The target is a Sphingobacterium protein of the murein L,D-transpeptidase catalytic domain family, and the sequence shown may be only one domain of it. The site was a surface made largely of loops, mixing exposed tyrosines with charged residues.

Target sequence: MALNTALSSQEELKTTDQQTTSTHRINVERQHTEVDSLYDEMNLGKVLKYEAFRQAMEGRKELPIHNKDIMTVIDFSLASTEKRLVVLDLAHKKVLFNTLVAHGKNSGENYAVNFSNQRESLKSSLGFFTTENTYNGENGYSLVLNGLEEGINDNAKARYVVMHGADYCSTGTIASLGRLGKSYGCPAVPREFAGPIINTIKDGTLLFIYADNSEYLAKTRLIHQPNILMAQFQKRQSAFDHEG

Starting nanobody (VHH): EVQLVESGGGVVQPGGSLRLSCAASGFTVSRALMYWYRQAAGIERELIASIPPYGVTRYVDSVKGRFTISRDNSENTMYLQMNSLRAEDTGLYYCAKPRRPDGFDDFDDPDYLYWGQGTLVTVSS

The two are predicted to dock like this:
């Protein structure tokens, strides 16, 4: 019956082969393509690792965040000498900030490689946070962070982990030490950026702290691995990137 | 120079109360994260309470509901109000403060806290 080959435009959903293939591929490509399209449109490849962005967007979808338009991503798979903090305006598709951020003293030297939820660990924590209010303390203008992942970072407020400015988070410190200075677990930013960043991201925006960390991926309930091959590829990349 | 001076320790009967003070100099108590620790004989120092510049105070479970950390900004002093004291509360009580507001990359600095000398609390029948 040669008469059925010309009905592709209207009957895509009715042909057995087309409907089966189209439905499966559309579902997979819609999720992957949406994140890929935004990543490309915002030109994020110059400032933010794809996997860090993908994980951030997956958790953003799952979390009841008051303001989903502003998203901060910290990539601790990078050296402290790199601009590893990015603030994104997803509504206007802009990179608002891209700067340095220090990690906790016991997380590592130039690279953060050890993480903890424990008090007095002096380590950074991974995962999803929401921002809250601000205050002024000995660190100056400070932003309260609330960890959203039980057993991973949910002690952040009890540990008094905040974002603040610090003189040891500077190009001058990099020139002296070959790396940034280190906090007691707070994400510290350059002092000149602390005010502008904190005022932009405060009061209920998302913050995601990424690392290439298999223990985190095994524990988190917010990030779904798309397949086993991508996880193995990320492991090989992590091994090459973490030389300190 | 940062200095912390504890006072108010003493001997008290079970069920009694004491108020410890931590007089501070060299920094502003209202802007600092500060701690109370205690040390029973033969045991490592235990964090028991904390007070931030902003936010909620925190307590270890063994003292929650019995102890209250507070401060008086005009006197630059932190307090620990201890109620319903028990024999296991016996020990040296220390106030502590981070040596830096948050972080310092000093290769020769092995500790991150300033400590007072401690004040002894004895709960005896």

Numbering is sequential along each chain and follows no antibody scheme. All structures and binding outcomes were computed, and none was checked by experiment.

At the start, the binder's CDR1 lay against target Gly137, Glu138 and Tyr160, and its CDR2 against target Tyr135 and Tyr160. In CDR3, Lys97 formed a salt bridge with target Glu138, and the loop extended to target Tyr168 and Tyr184. Each design was built on and compared with the best so far, the incumbent.

## Design 1: P53F and G103Q

Following P53F and G103Q, the target was predicted to be bound far worse than by the starting nanobody. Binder Pro53 had rested on target Tyr135 and Gly137, while Gly103 in CDR3 grazed the region around target Lys182. No reliable pose emerged, and either larger side chain may have lacked room.

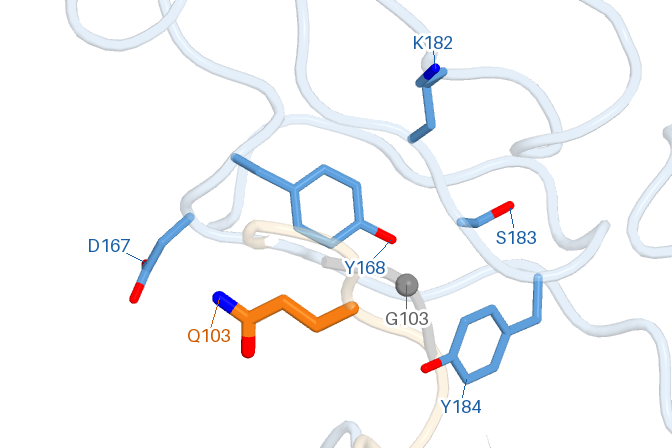
G103Q is shown with the old residue in gray, the new in orange, and target residues including Tyr168, Lys182 and Tyr184 in blue. These views use one predicted model apiece and draw its polar contacts as dashes; the text goes by what most predictions agree on, which may be fewer bonds.

## Design 2: P52Y and L113K

In the model, P52Y and L113K made the binder stickier toward the target. In CDR2, Pro52 had packed against target Tyr160. Tyr52 kept that contact, leaned on target Ala158 and hydrogen-bonded to its backbone. In CDR3, Lys113 brushed target Glu120, whereas leucine had made no lasting contact. The pose shifted, bringing binder Tyr54 onto target Lys157 and breaking hydrogen bonds from binder Arg31, Tyr37 and Ser50. Both substitutions were carried forward, their separate contributions unknown.

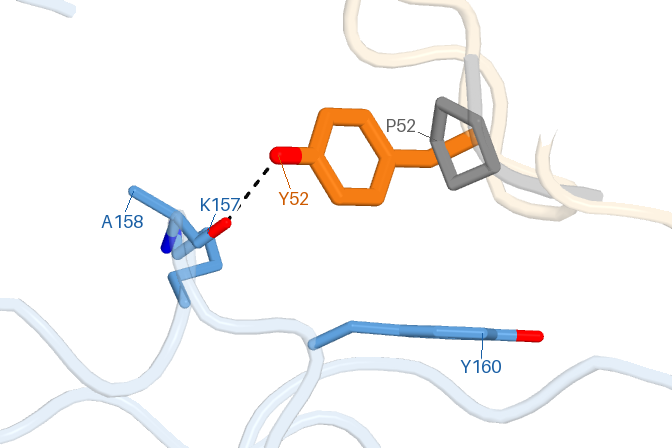
P52Y is shown with target Lys157, Ala158 and Tyr160.

## Design 3: R100V

Against the incumbent, R100V likely lost on predicted binding. Valine at this CDR3 position packed against target Tyr184, which arginine had only skimmed. However, the pose moved, CDR2 lost contacts with target Lys157 and Ala158, and binder Asp108 approached the similarly charged target Glu120. Those costs may have outweighed the local gain.

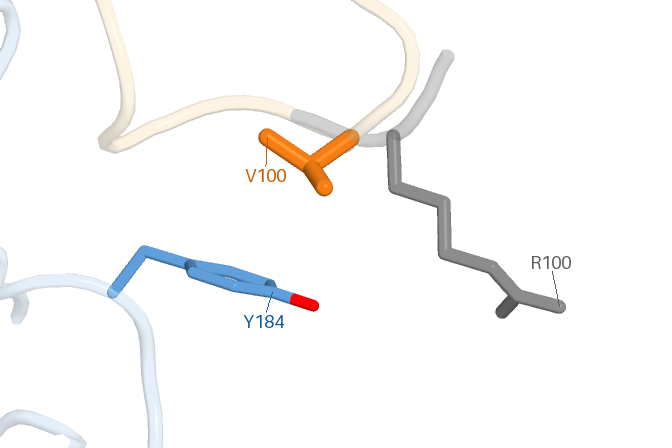
R100V is shown with target Tyr184.

## Design 4: Y54W

The Y54W substitution seemed to help predicted binding. Binder Tyr54 had lain among target Tyr135, Val144, Lys157 and Tyr160. Tryptophan gave up Lys157, including a hydrogen bond to its backbone, but reached target Val162, suggesting that this hydrophobic patch suited a broader ring. Binder Lys113 also gained a salt bridge with target Glu120. This design became the incumbent.

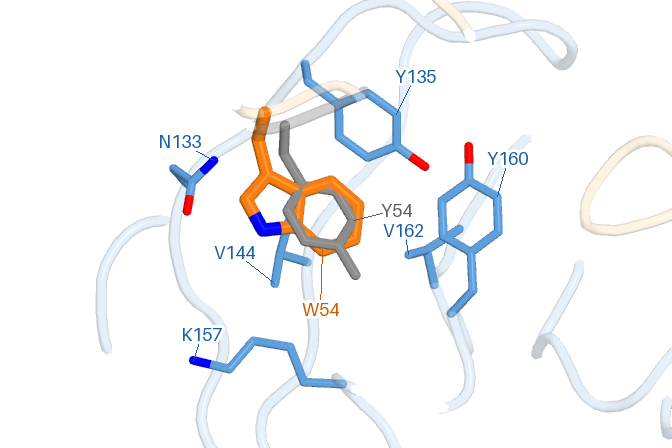
Y54W is shown with target residues including Tyr135, Val144, Tyr160 and Val162.

## Design 5: F107L

With F107L, the target was predicted to be bound about as well as by the incumbent. Neither side chain at this CDR3 position made lasting contact with the target, which probably explains the tie. The substitution was not kept.

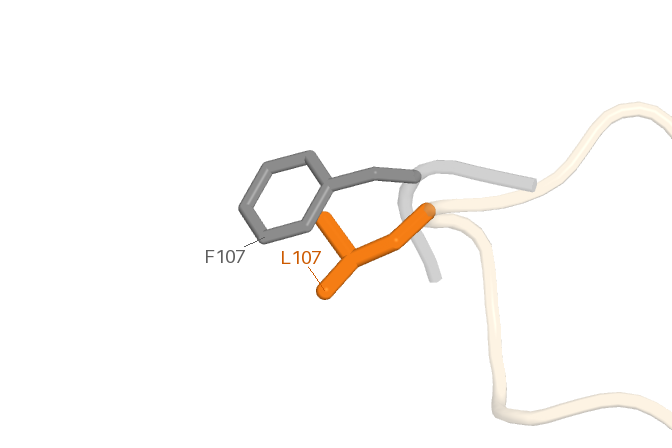
F107L is shown with no target residue close enough to draw.

## Design 6: R99N

R99N left the modelled binder about as sticky as before. Arginine and asparagine alike only grazed target Tyr184 from CDR3, so the charge appeared dispensable. Binder Phe104 picked up a contact with target Thr173, but the incumbent stayed.

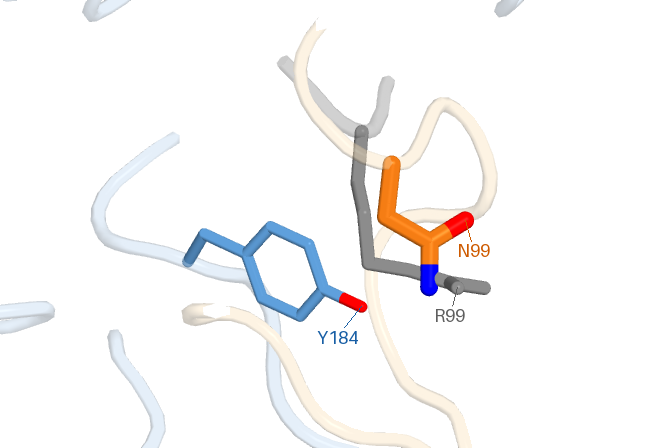
R99N is shown with target Tyr184.

## Design 7: Y52W

Set against the incumbent, Y52W likely lost on computed binding. Tryptophan still packed against target Ala158 and Tyr160 but lacked tyrosine's hydrogen bond to the Ala158 backbone, and binder Trp54 slipped off target Val162. A larger ring apparently could not replace that polar contact.

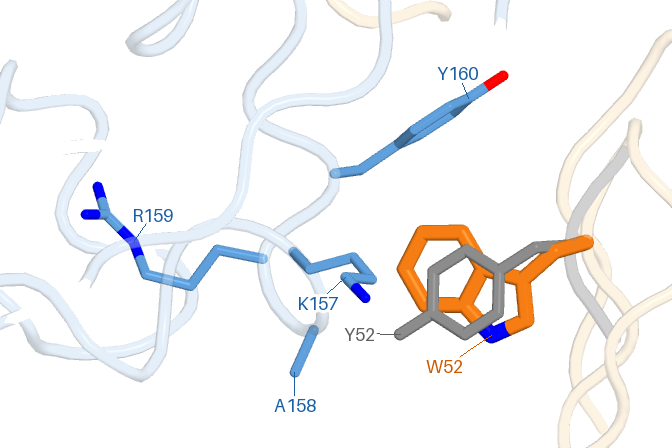
Y52W is shown with target Lys157 through Tyr160.

## Design 8: P53L and D108W

Together, P53L and D108W seemed to hurt predicted binding badly. Binder Pro53 had sat against target Tyr135 and Tyr160, while Asp108 in CDR3 lay at the fringe of target Lys105 and Tyr184. The binder could no longer be placed with confidence. Losing proline's rigidity may have unsettled CDR2, but the bulky tryptophan could also have been responsible.

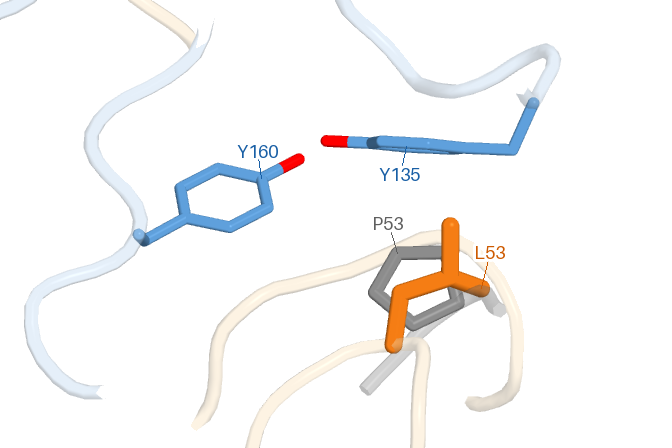
P53L is shown with target Tyr135 and Tyr160.

## Design 9: L33V and F104I

Following L33V and F104I, the target was predicted to be bound worse than by the incumbent. In CDR1, the shorter Val33 retained leucine's contact with target Tyr160. In CDR3, Ile104 remained as loosely engaged near target Tyr168 as phenylalanine had been. Binder Arg100 and Pro101 lost their packing against target Glu138 and Tyr160, respectively, a possible cost that could not be traced to either substitution alone.

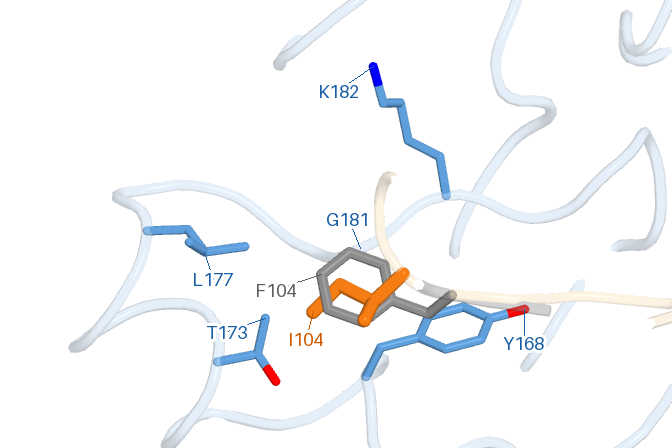
F104I is shown with target residues including Tyr168, Thr173 and Leu177.

## Design 10: L33F and F104Y

In the model, L33F and F104Y rendered the binder less sticky. Binder Phe33 stayed on target Tyr160. In a shifted pose, binder Tyr104 traded light contacts for packing against target Leu122, Arg159, Tyr184 and Gly185, with a hydrogen bond to Arg159. Meanwhile, binder Tyr52 lost its hold on target Ala158, and binder Ala32 left target Glu138. One residue's gains apparently came at the expense of established contacts.

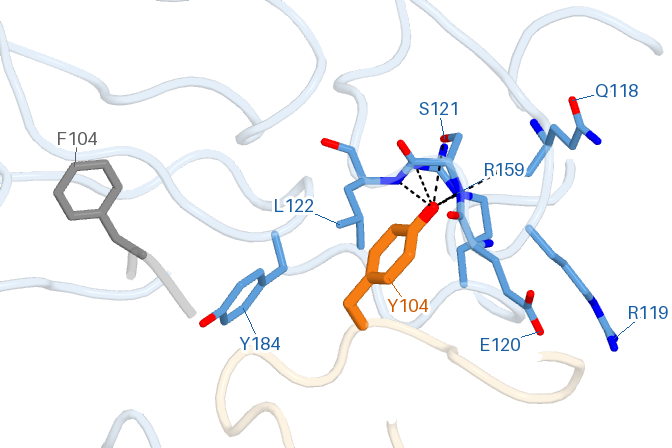
F104Y is shown with target residues including Leu122, Arg159 and Tyr184, with the old binder laid onto the new pose.

## Design 11: Y52F

Against the incumbent, Y52F likely fell short on predicted binding. Phenylalanine preserved the packing against target Ala158 and Tyr160, and only the hydrogen bond to the Ala158 backbone disappeared. Since the two side chains differ by just a hydroxyl, this was good evidence that the bond mattered.

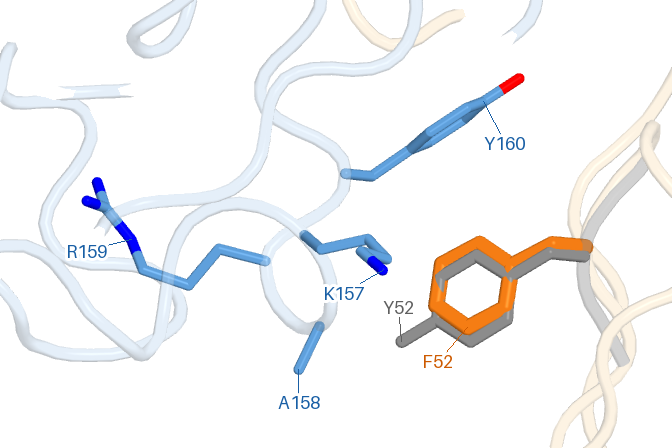
Y52F is shown with target Lys157 through Tyr160.

## Design 12: A32N

The A32N substitution seemed to damage predicted binding severely. In CDR1, asparagine kept alanine's packing against target Glu138 and added a hydrogen bond to it. Yet the pose shifted, pulling binder Arg100 off that glutamate and binder Pro101 off target Asn139 and Tyr160. The position may have had room only for a small side chain.

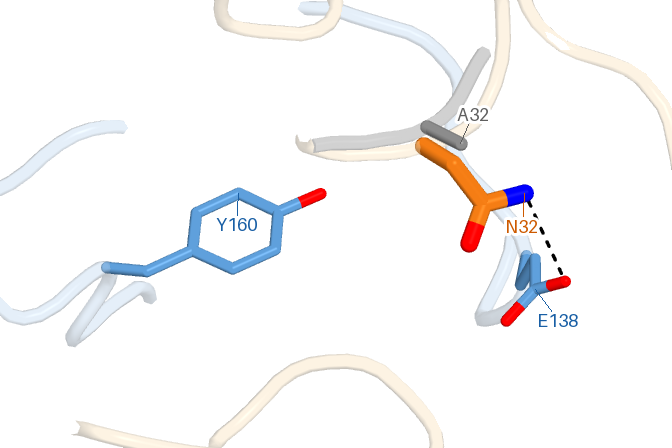
A32N is shown with target Glu138 and Tyr160.

## Design 13: W54I and P101M

After W54I and P101M, the target was expected to be bound far worse than by the incumbent. Binder Trp54 had covered target Tyr135, Val144, Tyr160 and Val162, and Pro101 in CDR3 had rested on target Asn139 and Tyr160. With no dependable pose to inspect, lost aromatic surface and a loosened CDR3 both remained plausible causes.

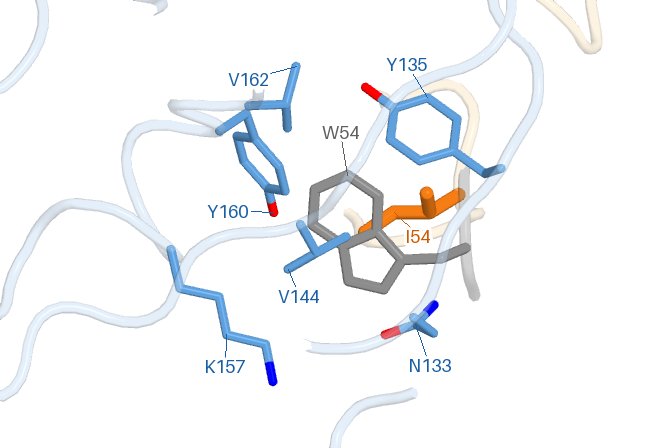
W54I is shown with target residues including Tyr135, Val144, Tyr160 and Val162.

## Design 14: Y52N and P53L

Y52N and P53L made the modelled binder far less sticky. They removed neighboring CDR2 side chains that had together engaged target Tyr135, Ala158 and Tyr160, and no convincing pose remained. Asparagine can form hydrogen bonds but lacks tyrosine's reach and ring, although its effect could not be separated from the loss of proline.

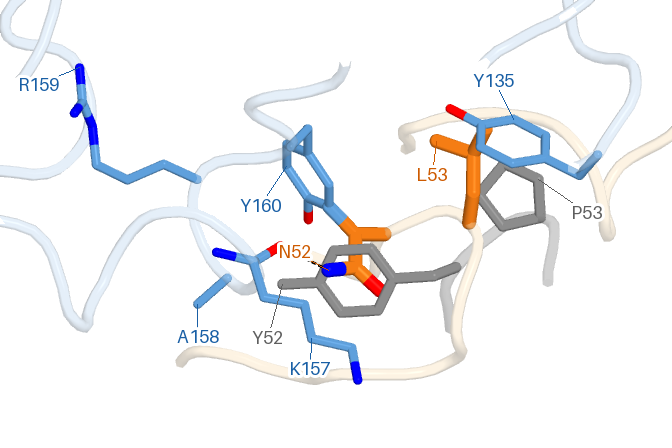
Y52N and P53L are shown with target Tyr135 and Lys157 through Tyr160.

## Design 15: R100V and D109A

Against the incumbent, R100V with D109A likely won on predicted binding. Binder Val100 packed against target Glu138 as arginine had, and CDR3 position 109 made no lasting contact before or after. In the binder's framework, Tyr37 gained a hydrogen bond to target Glu120 and Leu47 met target Arg119, while binder Pro101 and Pro110 lost packing.

These contacts did not clearly explain the gain. R100V alone had been unfavorable before Trp54 was present, so either D109A or the changed background could have made the difference. Both substitutions were carried forward.

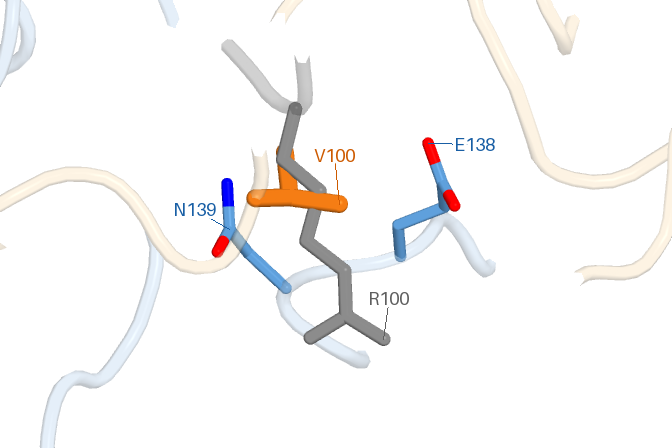
R100V is shown with target Glu138 and Asn139.

## Design 16: Y112L

The Y112L substitution seemed to improve predicted binding. In CDR3, leucine kept tyrosine's packing against target Leu122 and Tyr184 but not target Lys105. Binder Pro101 settled onto target Ser183 and Tyr184, and binder Phe104 onto target Leu177, while binder Asp102 lost hydrogen bonds to target His164 and Tyr168. The smaller side chain may have let the loop repack more favorably. This design became the incumbent.

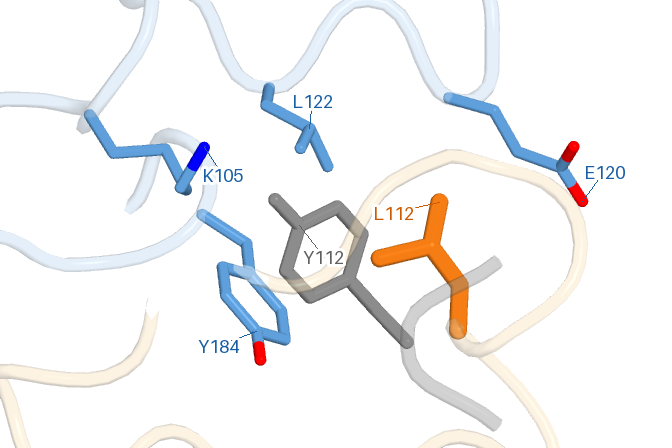
Y112L is shown with target Lys105, Glu120, Leu122 and Tyr184.

## Design 17: W54L

Following W54L, the target was predicted to be bound far worse than by the incumbent. Binder Trp54 had spanned target Tyr135, Val144 and Tyr160, and leucine yielded no trustworthy pose. Hydrophobicity alone therefore seemed insufficient, pointing to a need for a broad aromatic ring.

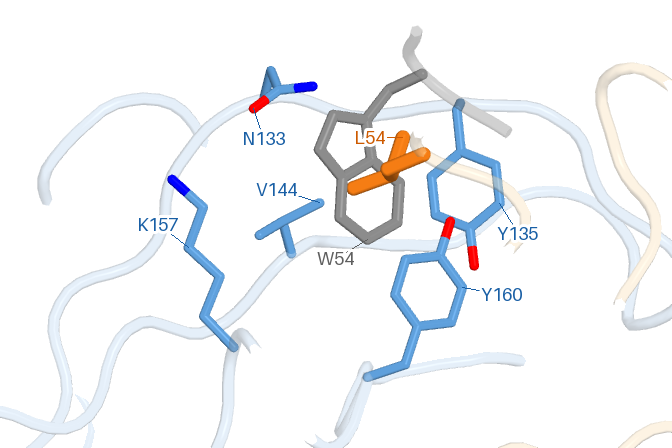
W54L is shown with target residues including Tyr135, Val144 and Tyr160.

## The resulting binder

Design 16 was the best overall, carrying P52Y, Y54W, R100V, D109A, Y112L and L113K. It was predicted to bind far better than the starting nanobody, with a confidently modelled interface.

Final sequence: EVQLVESGGGVVQPGGSLRLSCAASGFTVSRALMYWYRQAAGIERELIASIYPWGVTRYVDSVKGRFTISRDNSENTMYLQMNSLRAEDTGLYYCAKPRVPDGFDDFDAPDLKYWGQGTLVTVSS

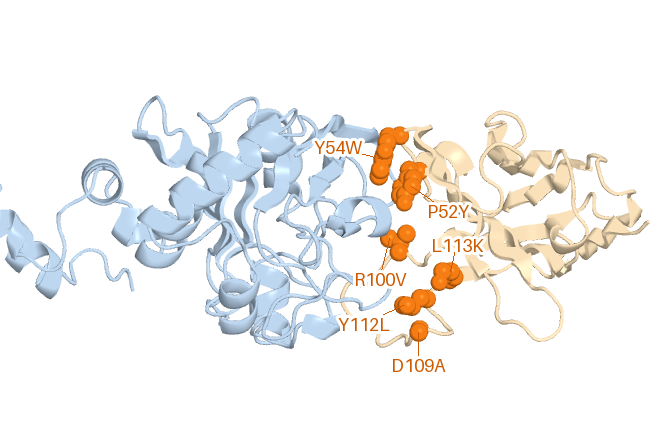
The whole final complex is shown with the target in pale blue, the binder in pale orange, and side chains that differ from the start as orange spheres.

## What the target favored

The predictions favored an aromatic CDR2 gathered around target Tyr160. Binder position 52 did best as tyrosine, whose hydroxyl reached the backbone of target Ala158, and position 54 as tryptophan, which also covered target Tyr135 and Val144. Every design replacing binder Pro53 fared far worse, though each carried a second substitution. Nearby, binder Leu33 rested on target Tyr160, while target Glu138 was held by the binder's Arg31 backbone, small Ala32, Val100 and positively charged Lys97.

Farther along CDR3, the favored design placed Leu112 against target Leu122 and Tyr184, and Phe104 against target Tyr168, Thr173 and Leu177. Binder Asp106 and Lys113 formed salt bridges with target Lys105 and Glu120, respectively, though neither was tested alone. Binder positions 99 and 107 were indifferent to the substitutions tried.

The predictions argued against removing the hydroxyl at binder position 52, placing an aliphatic residue at 54, or enlarging 32 to asparagine. They also disfavored designs that gained a local contact while pulling the binder away from target Ala158 or Glu138.